A tyrosine on a helix of the target, the flagellar protein FliJ from the Bacteroidota/Chlorobiota group, sits amid the site covered by a helical, 81-residue minibinder. All structures here are computed, and so is every verdict on whether a change strengthens, weakens or maintains binding.

Target: MFNIEEMLDKIEGNTDKIADILACEGRLDIEQIKELSNLYDKRQEMLDGLKEWYKTEEAIEYFKKKENTFEKRITAITDKDKKQLDNIEKRANDLKSKLKEMRKQKSVLIYSKEI

Starting binder: DDDDFIKIVMKLNALTKVLIKMIASIENDEDNSDEAEDTLDDVIDPIKSYKKEIDNDDDKKDFKKVFIKIMSKFEDKKDDD

Each design alters the running best, initially the starting binder. Substitutions always refer to the binder.

## Design 1

Asn13Leu replaces a first-helix residue resting on target Tyr40, and Phe63Leu a third-helix residue resting on target Thr78. Adding the pair should weaken binding, and it is dropped. The complex cannot be modelled reliably, so the cause is unclear.

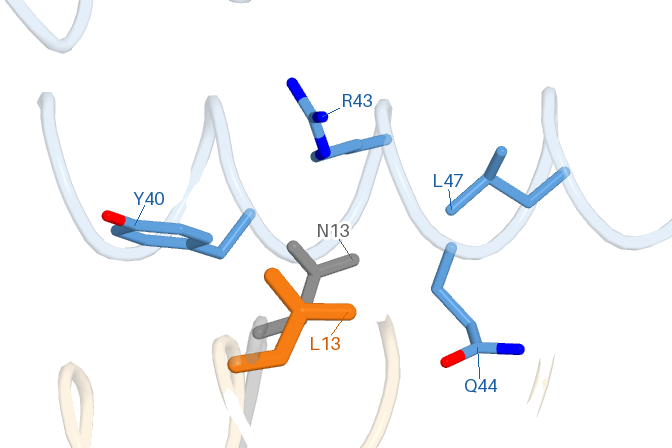
Asn13Leu near target Tyr40, Arg43, Gln44 and Leu47, with the old side chain gray, the new one orange and target residues blue. Each close-up shows one of several predicted models, with close polar atoms joined by dashes; some don't hold up in repeat predictions, and the text doesn't count them.

## Design 2

In the second helix, Ile44Leu alters a contact with target Ala92, Asn93 and Lys96, and Ile47Ala one with target Leu85 and Glu89. Lys64Glu changes a residue grazing target Glu71 and Thr75. Predicted binding stays about level, and the starting binder is retained. The placement is too uncertain to interpret.

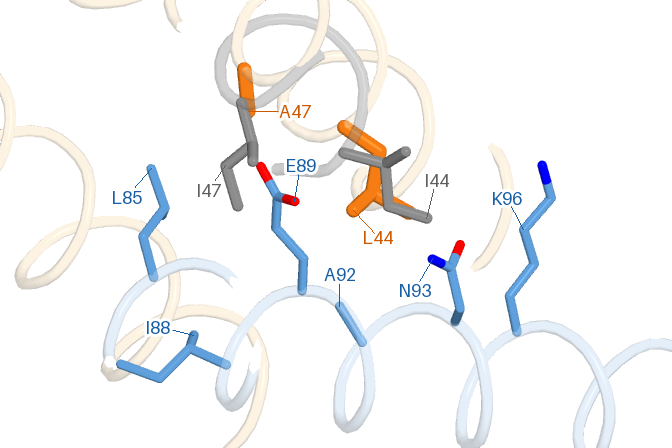
Ile44Leu and Ile47Ala near target Leu85, Glu89, Ala92 and Lys96.

## Design 3

Phe63Thr removes the ring against target Thr78, while Ile70Tyr replaces a third-helix residue that brushes target Tyr54. With both introduced, the binder is predicted to be neither tighter nor weaker, and neither is kept. Thr63 only skims target Lys82 and Tyr70 finds no lasting partner, suggesting that the original contacts contribute little.

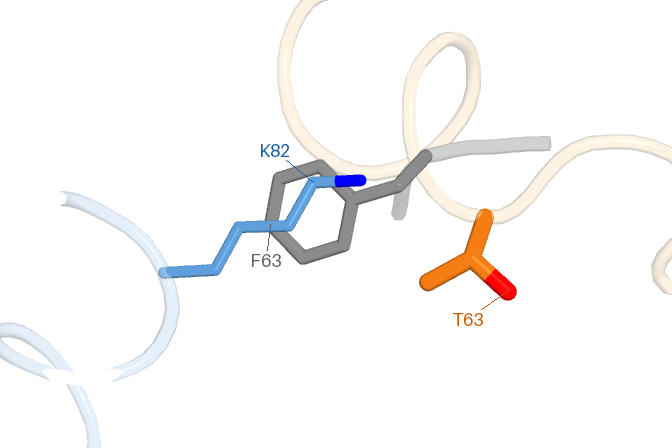
Phe63Thr near target Lys82, with the old binder overlaid on the new pose.

## Design 4

Asp3Leu changes a first-helix residue that hardly reaches target Tyr54. Lys17His replaces one that lies on target Tyr40 and forms a salt bridge with target Asp41. Computed engagement of the target improves, making this the running best.

Leu3 packs against target Tyr54, and binder Ile6 gains target Phe70. His17 keeps the tyrosine contact without the salt bridge. Added nonpolar packing plausibly outweighs the lost charge pair.

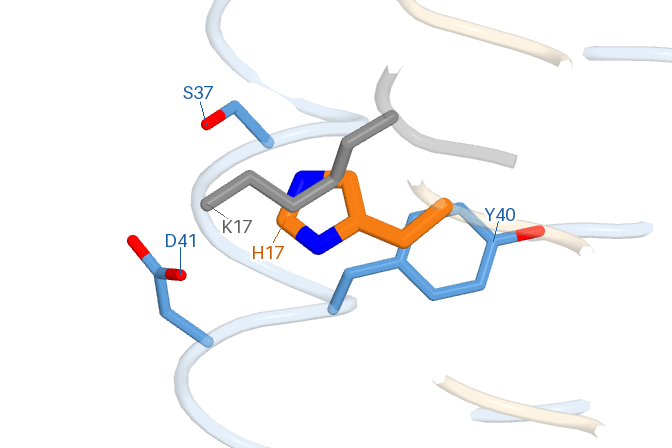
Lys17His beside target Ser37, Tyr40 and Asp41.

## Design 5

Thr16Ser trims a residue touching target Tyr40 and Ile88, and Asn28Glu replaces one grazing target Ile30. Ile44Leu returns, at a position now against target Ala92 and Asn93. The combination is predicted to be favorable, and all three are carried forward.

Ser16 retains only the tyrosine, Leu44 meets target Glu89 and Ala92, and Glu28 has no stable partner. Binder Val9 gains target Ile74 and Ile77, so the helices may seat better, though no single substitution can be credited.

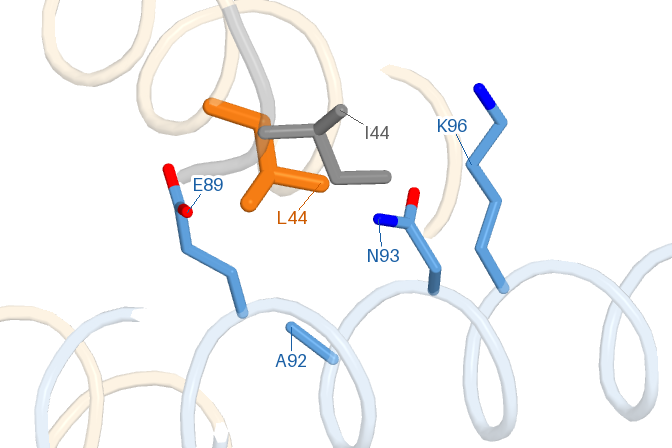
Ile44Leu beside target Glu89, Ala92, Asn93 and Lys96.

## Design 6

Leu3Met alters the contact with target Tyr54, and His17Tyr replaces a ring lying on target Tyr40 and hydrogen-bonded to target Ser37. Asn13Glu changes an amide that now hydrogen-bonds to target Arg43, Gln44 and the Tyr40 backbone. Adding these should loosen binding, and they are discarded.

Met3 adds a backbone hydrogen bond to target Tyr54, and Tyr17 bonds to target Asp41 instead of Ser37. Glu13 still packs but loses all those hydrogen bonds, perhaps because a carboxylate cannot donate them as an amide does.

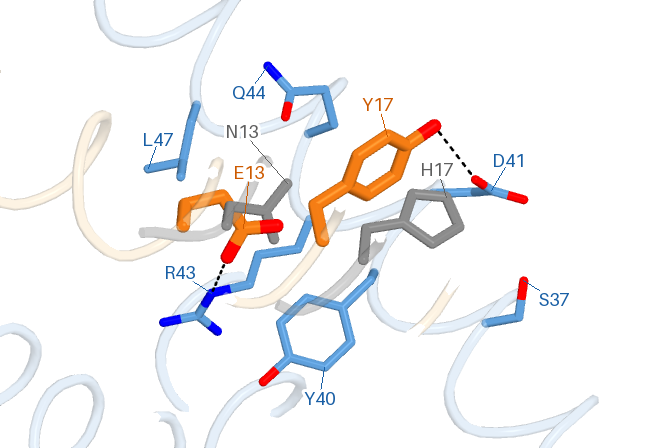
Asn13Glu and His17Tyr around target Ser37, Tyr40, Asp41, Arg43 and Gln44.

## Design 7

Asn13Tyr replaces the same hydrogen-bonding amide, and Ser16Val its neighbor on target Tyr40. Glu27Tyr removes a residue that lies on target Leu95 and pairs with target Arg27. Modelled binding falls, leaving the running best unchanged.

Tyr13 hydrogen-bonds to target Arg43 and Asp81, Val16 adds target Leu85, and Tyr27 adds target Ile33 but forfeits the salt bridge. Binder Val9 loses target Ile74 and Ile77, hinting that the extra bulk unseats the helix.

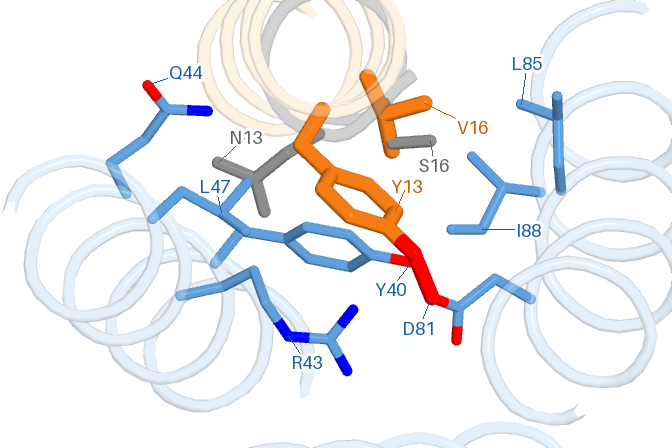
Asn13Tyr and Ser16Val among target Tyr40, Arg43, Asp81 and Leu85.

## Design 8

Asp2Leu replaces an acid lying against target Tyr54, Phe63 and Phe70, close to the similarly charged target Glu71. Leu19Phe enlarges a first-helix residue against target Ile88, Glu89 and Ala92. Once both are introduced, the binder is predicted to be far weaker, and they are dropped. No trustworthy pose emerges, so crowding by Phe19 is only a conjecture.

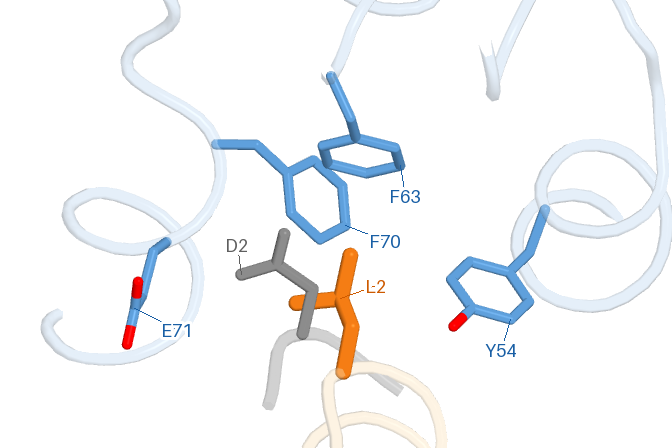
Asp2Leu near target Tyr54, Phe63, Phe70 and Glu71.

## Design 9

Ile26Met changes a first-helix residue against target Leu95 and Leu99, and Ala36Ser a second-helix residue just reaching target Leu99. Predicted engagement is reduced, and the running best stands.

Met26 keeps both leucines, while Ser36 makes no lasting contact. Binder Leu19 and Ala24 lose target Ala92 and Ile33, respectively. A more flexible chain and a new hydroxyl may suit this nonpolar patch less well.

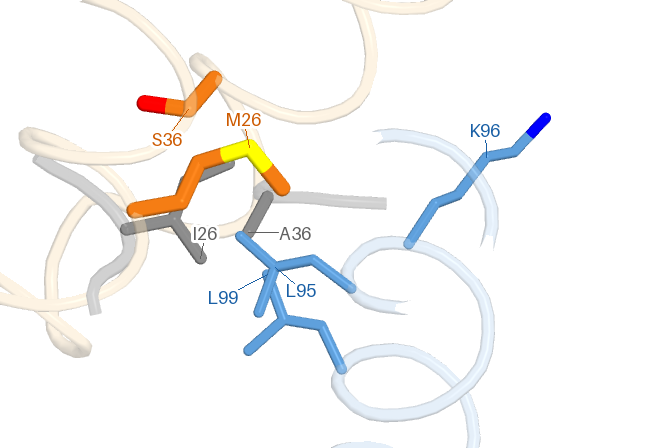
Ile26Met and Ala36Ser near target Leu95, Lys96 and Leu99.

## Design 10

Ala24Leu enlarges a first-helix residue touching target Ile33, and Lys60Glu reverses a loop charge with no regular target partner. The computed effect is favorable, and this becomes the running best.

Leu24 spans target Ile30, Ile33 and Lys34, while Glu60 remains unengaged. Fuller coverage of the isoleucines is the likelier explanation, even though binder Glu27 loses packing against target Arg27 and Leu95.

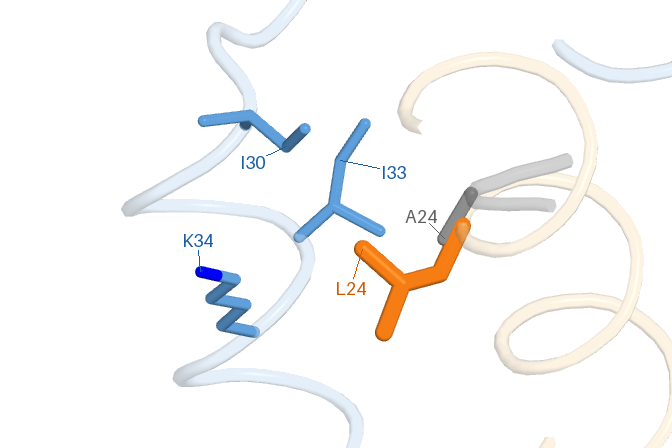
Ala24Leu against target Ile30, Ile33 and Lys34.

## Design 11

Asp2Pro replaces the acid beside target Phe63, Phe70 and Glu71. Ile20Leu reshapes a residue touching target Leu36, Ser37, Tyr40 and Ile88. Adding both should tighten binding, and they are carried forward.

Pro2 meets target Tyr54 and both phenylalanines with no charge to repel the glutamate, and Leu20 keeps all its partners except the serine. Leucine also removed the charge in Design 8, alongside Leu19Phe, so any particular benefit of proline, which suits helix starts, remains unproven.

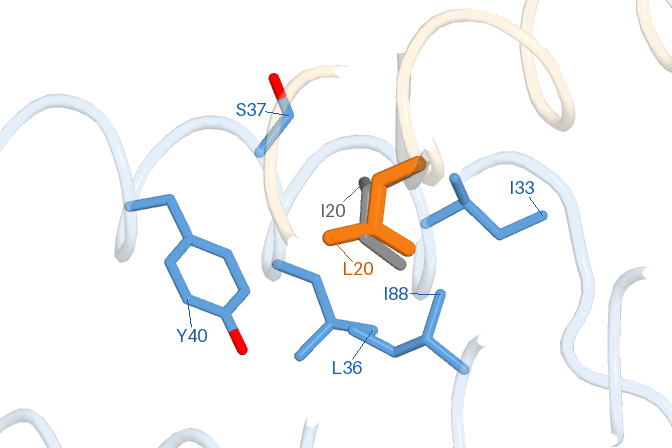
Ile20Leu among target Ile33, Leu36, Ser37, Tyr40 and Ile88.

## Design 12

Asp55Lys reverses a loop charge paired with target Lys82, and Ile68Lys changes a third-helix residue with no persistent target contact. Predicted binding goes down, and neither is kept. Neither new lysine engages the target. The lost salt bridge is a plausible cause, although Lys68 could also disturb the binder's fold.

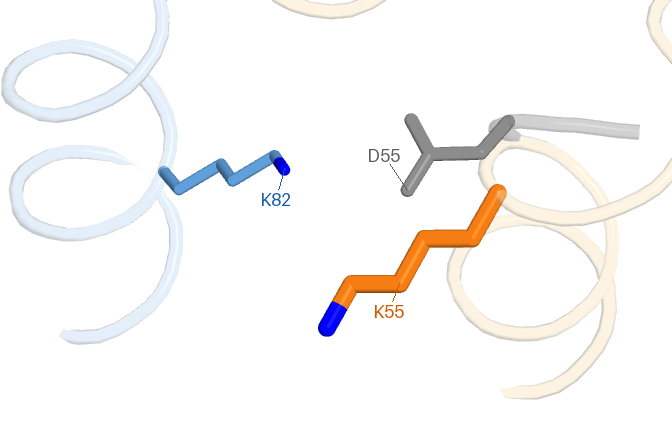
Asp55Lys near target Lys82.

## Design 13

Asp1Ile removes a terminal residue hydrogen-bonded to target Tyr54. Asn13Ser shortens the amide that contacts target Tyr40, Arg43 and Leu47. With these in place, the binder is expected to be weaker, so the running best is retained.

Ile1 has no stable contact. Ser13 still touches target Tyr40 and bonds to Arg43, but loses Leu47 and the bond to the tyrosine's backbone, probably for lack of reach.

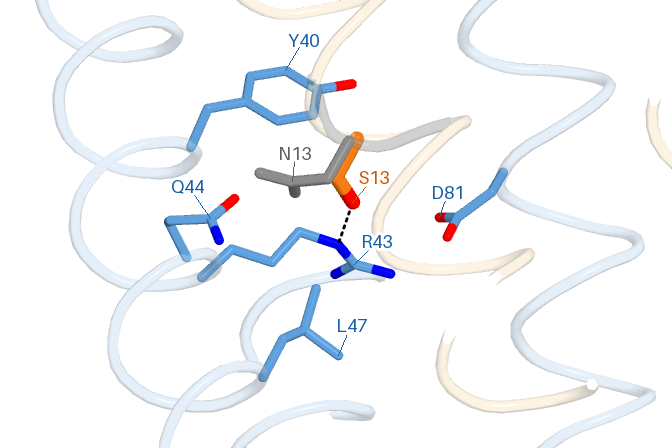
Asn13Ser among target Tyr40, Arg43, Gln44 and Leu47.

## Design 14

Leu3Arg alters the contact with target Tyr54. Glu37Asn removes a second-helix acid paired with target Lys100 and Arg103, and Asp55Pro the acid paired with target Lys82. Modelled engagement is sharply reduced, and all three are discarded.

Arg3 stays on the tyrosine, Asn37 packs and hydrogen-bonds only at target Lys96, and Pro55 scarcely reaches target Lys82. Losing these salt bridges while adding positive charge probably suits this basic target helix poorly.

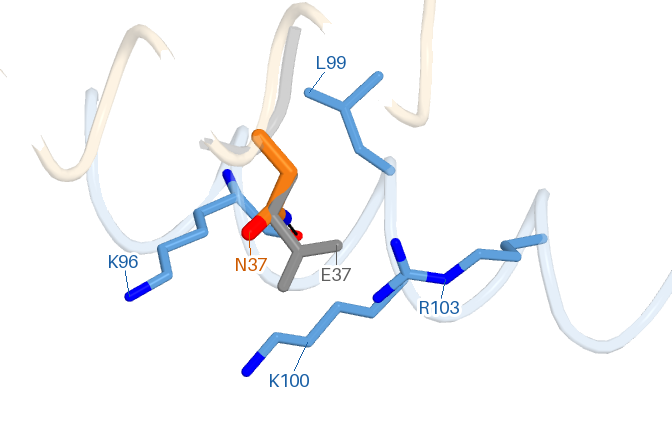
Glu37Asn near target Lys96, Leu99, Lys100 and Arg103.

## Design 15

Asp1Gln replaces the residue bonded to target Tyr54, Leu19Arg the one against target Ile88, Glu89 and Ala92, and Ile23Val another on target Ala92. The predicted effect is strongly unfavorable, and the running best stays.

Gln1 loses the bond, Arg19 only brushes target Ile88, and Val23 touches target Arg91 and Ala92. Binder Val9 and Asn13 also lose packing. Like phenylalanine earlier, arginine may be too large for position 19.

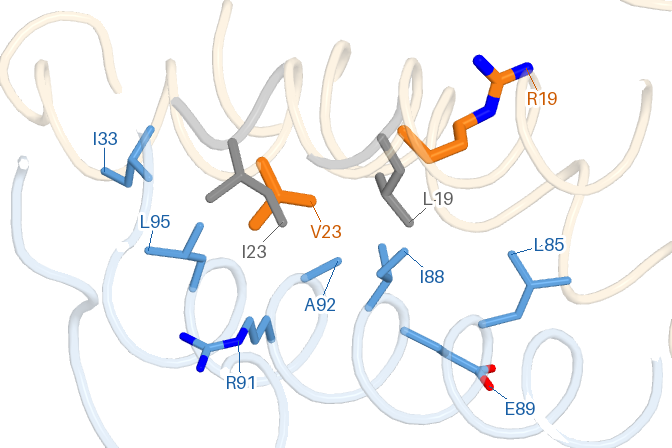
Leu19Arg and Ile23Val near target Ile88, Glu89, Arg91 and Ala92.

## Design 16

Ser33Ala and Pro46Ile in the second helix and Lys77Leu in the third change residues with no sustained target contact. Adding them should strengthen binding, and all are kept.

Only Ala33 reaches the target, lightly, at Leu99 and Arg103. Binder Glu37 and Asp38 gain contacts with that arginine, and binder Ile23 with target Leu95. The new side chains explain little directly, but replacing a mid-helix proline may steady the second helix.

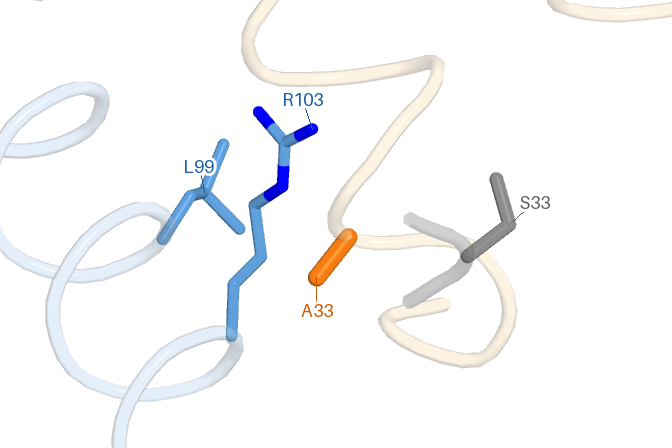
Ser33Ala near target Leu99 and Arg103.

## The resulting binder

Design 16 is the best overall, predicted to bind far better than the starting binder, with a confidently modelled interface.

Final binder: DPLDFIKIVMKLNALSHVLLKMILSIEEDEDNADEAEDTLDDVLDIIKSYKKEIDNDDDEKDFKKVFIKIMSKFEDLKDDD

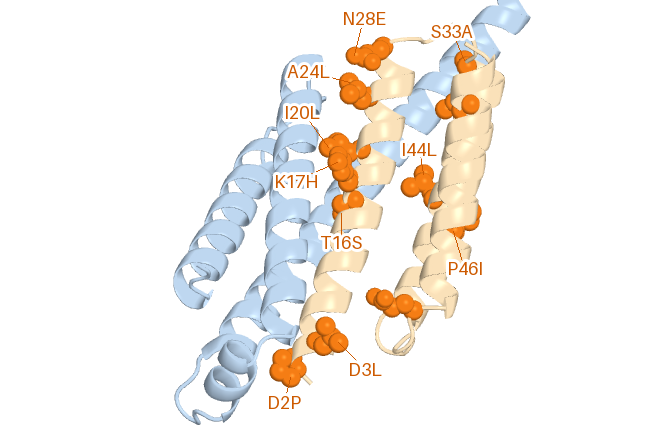
The final complex, with the target pale blue, the binder pale orange and side chains that differ from the start as orange spheres.

## What the target wants

The predictions favor a largely nonpolar first helix. Binder Pro2, Leu3 and Ile6 cover the aromatic patch around target Tyr54 and Phe70, and binder Val9 meets target Ile74 and Ile77. Farther along, leucines at binder positions 19, 20 and 24 cover target Ile88, Leu36 and Ile33, respectively, with binder Ile23 and Ile26 against target Leu95.

Around target Tyr40, the models prefer polar side chains: the amide of binder Asn13, a small Ser16, and His17, which hydrogen-bonds to target Ser37. The second helix supplies binder Leu40, Leu44 and Ile47 for packing, plus acids at 34, 37, 38 and 41 facing target Arg103, Lys100 and Lys96. Binder Lys51 pairs with target Asp86 and Glu89.

The predictions argue against replacing binder Asn13, enlarging Leu19, or removing the acids at 1, 37 and 55. Because substitutions always came in groups, each preference is an inference rather than an isolated effect.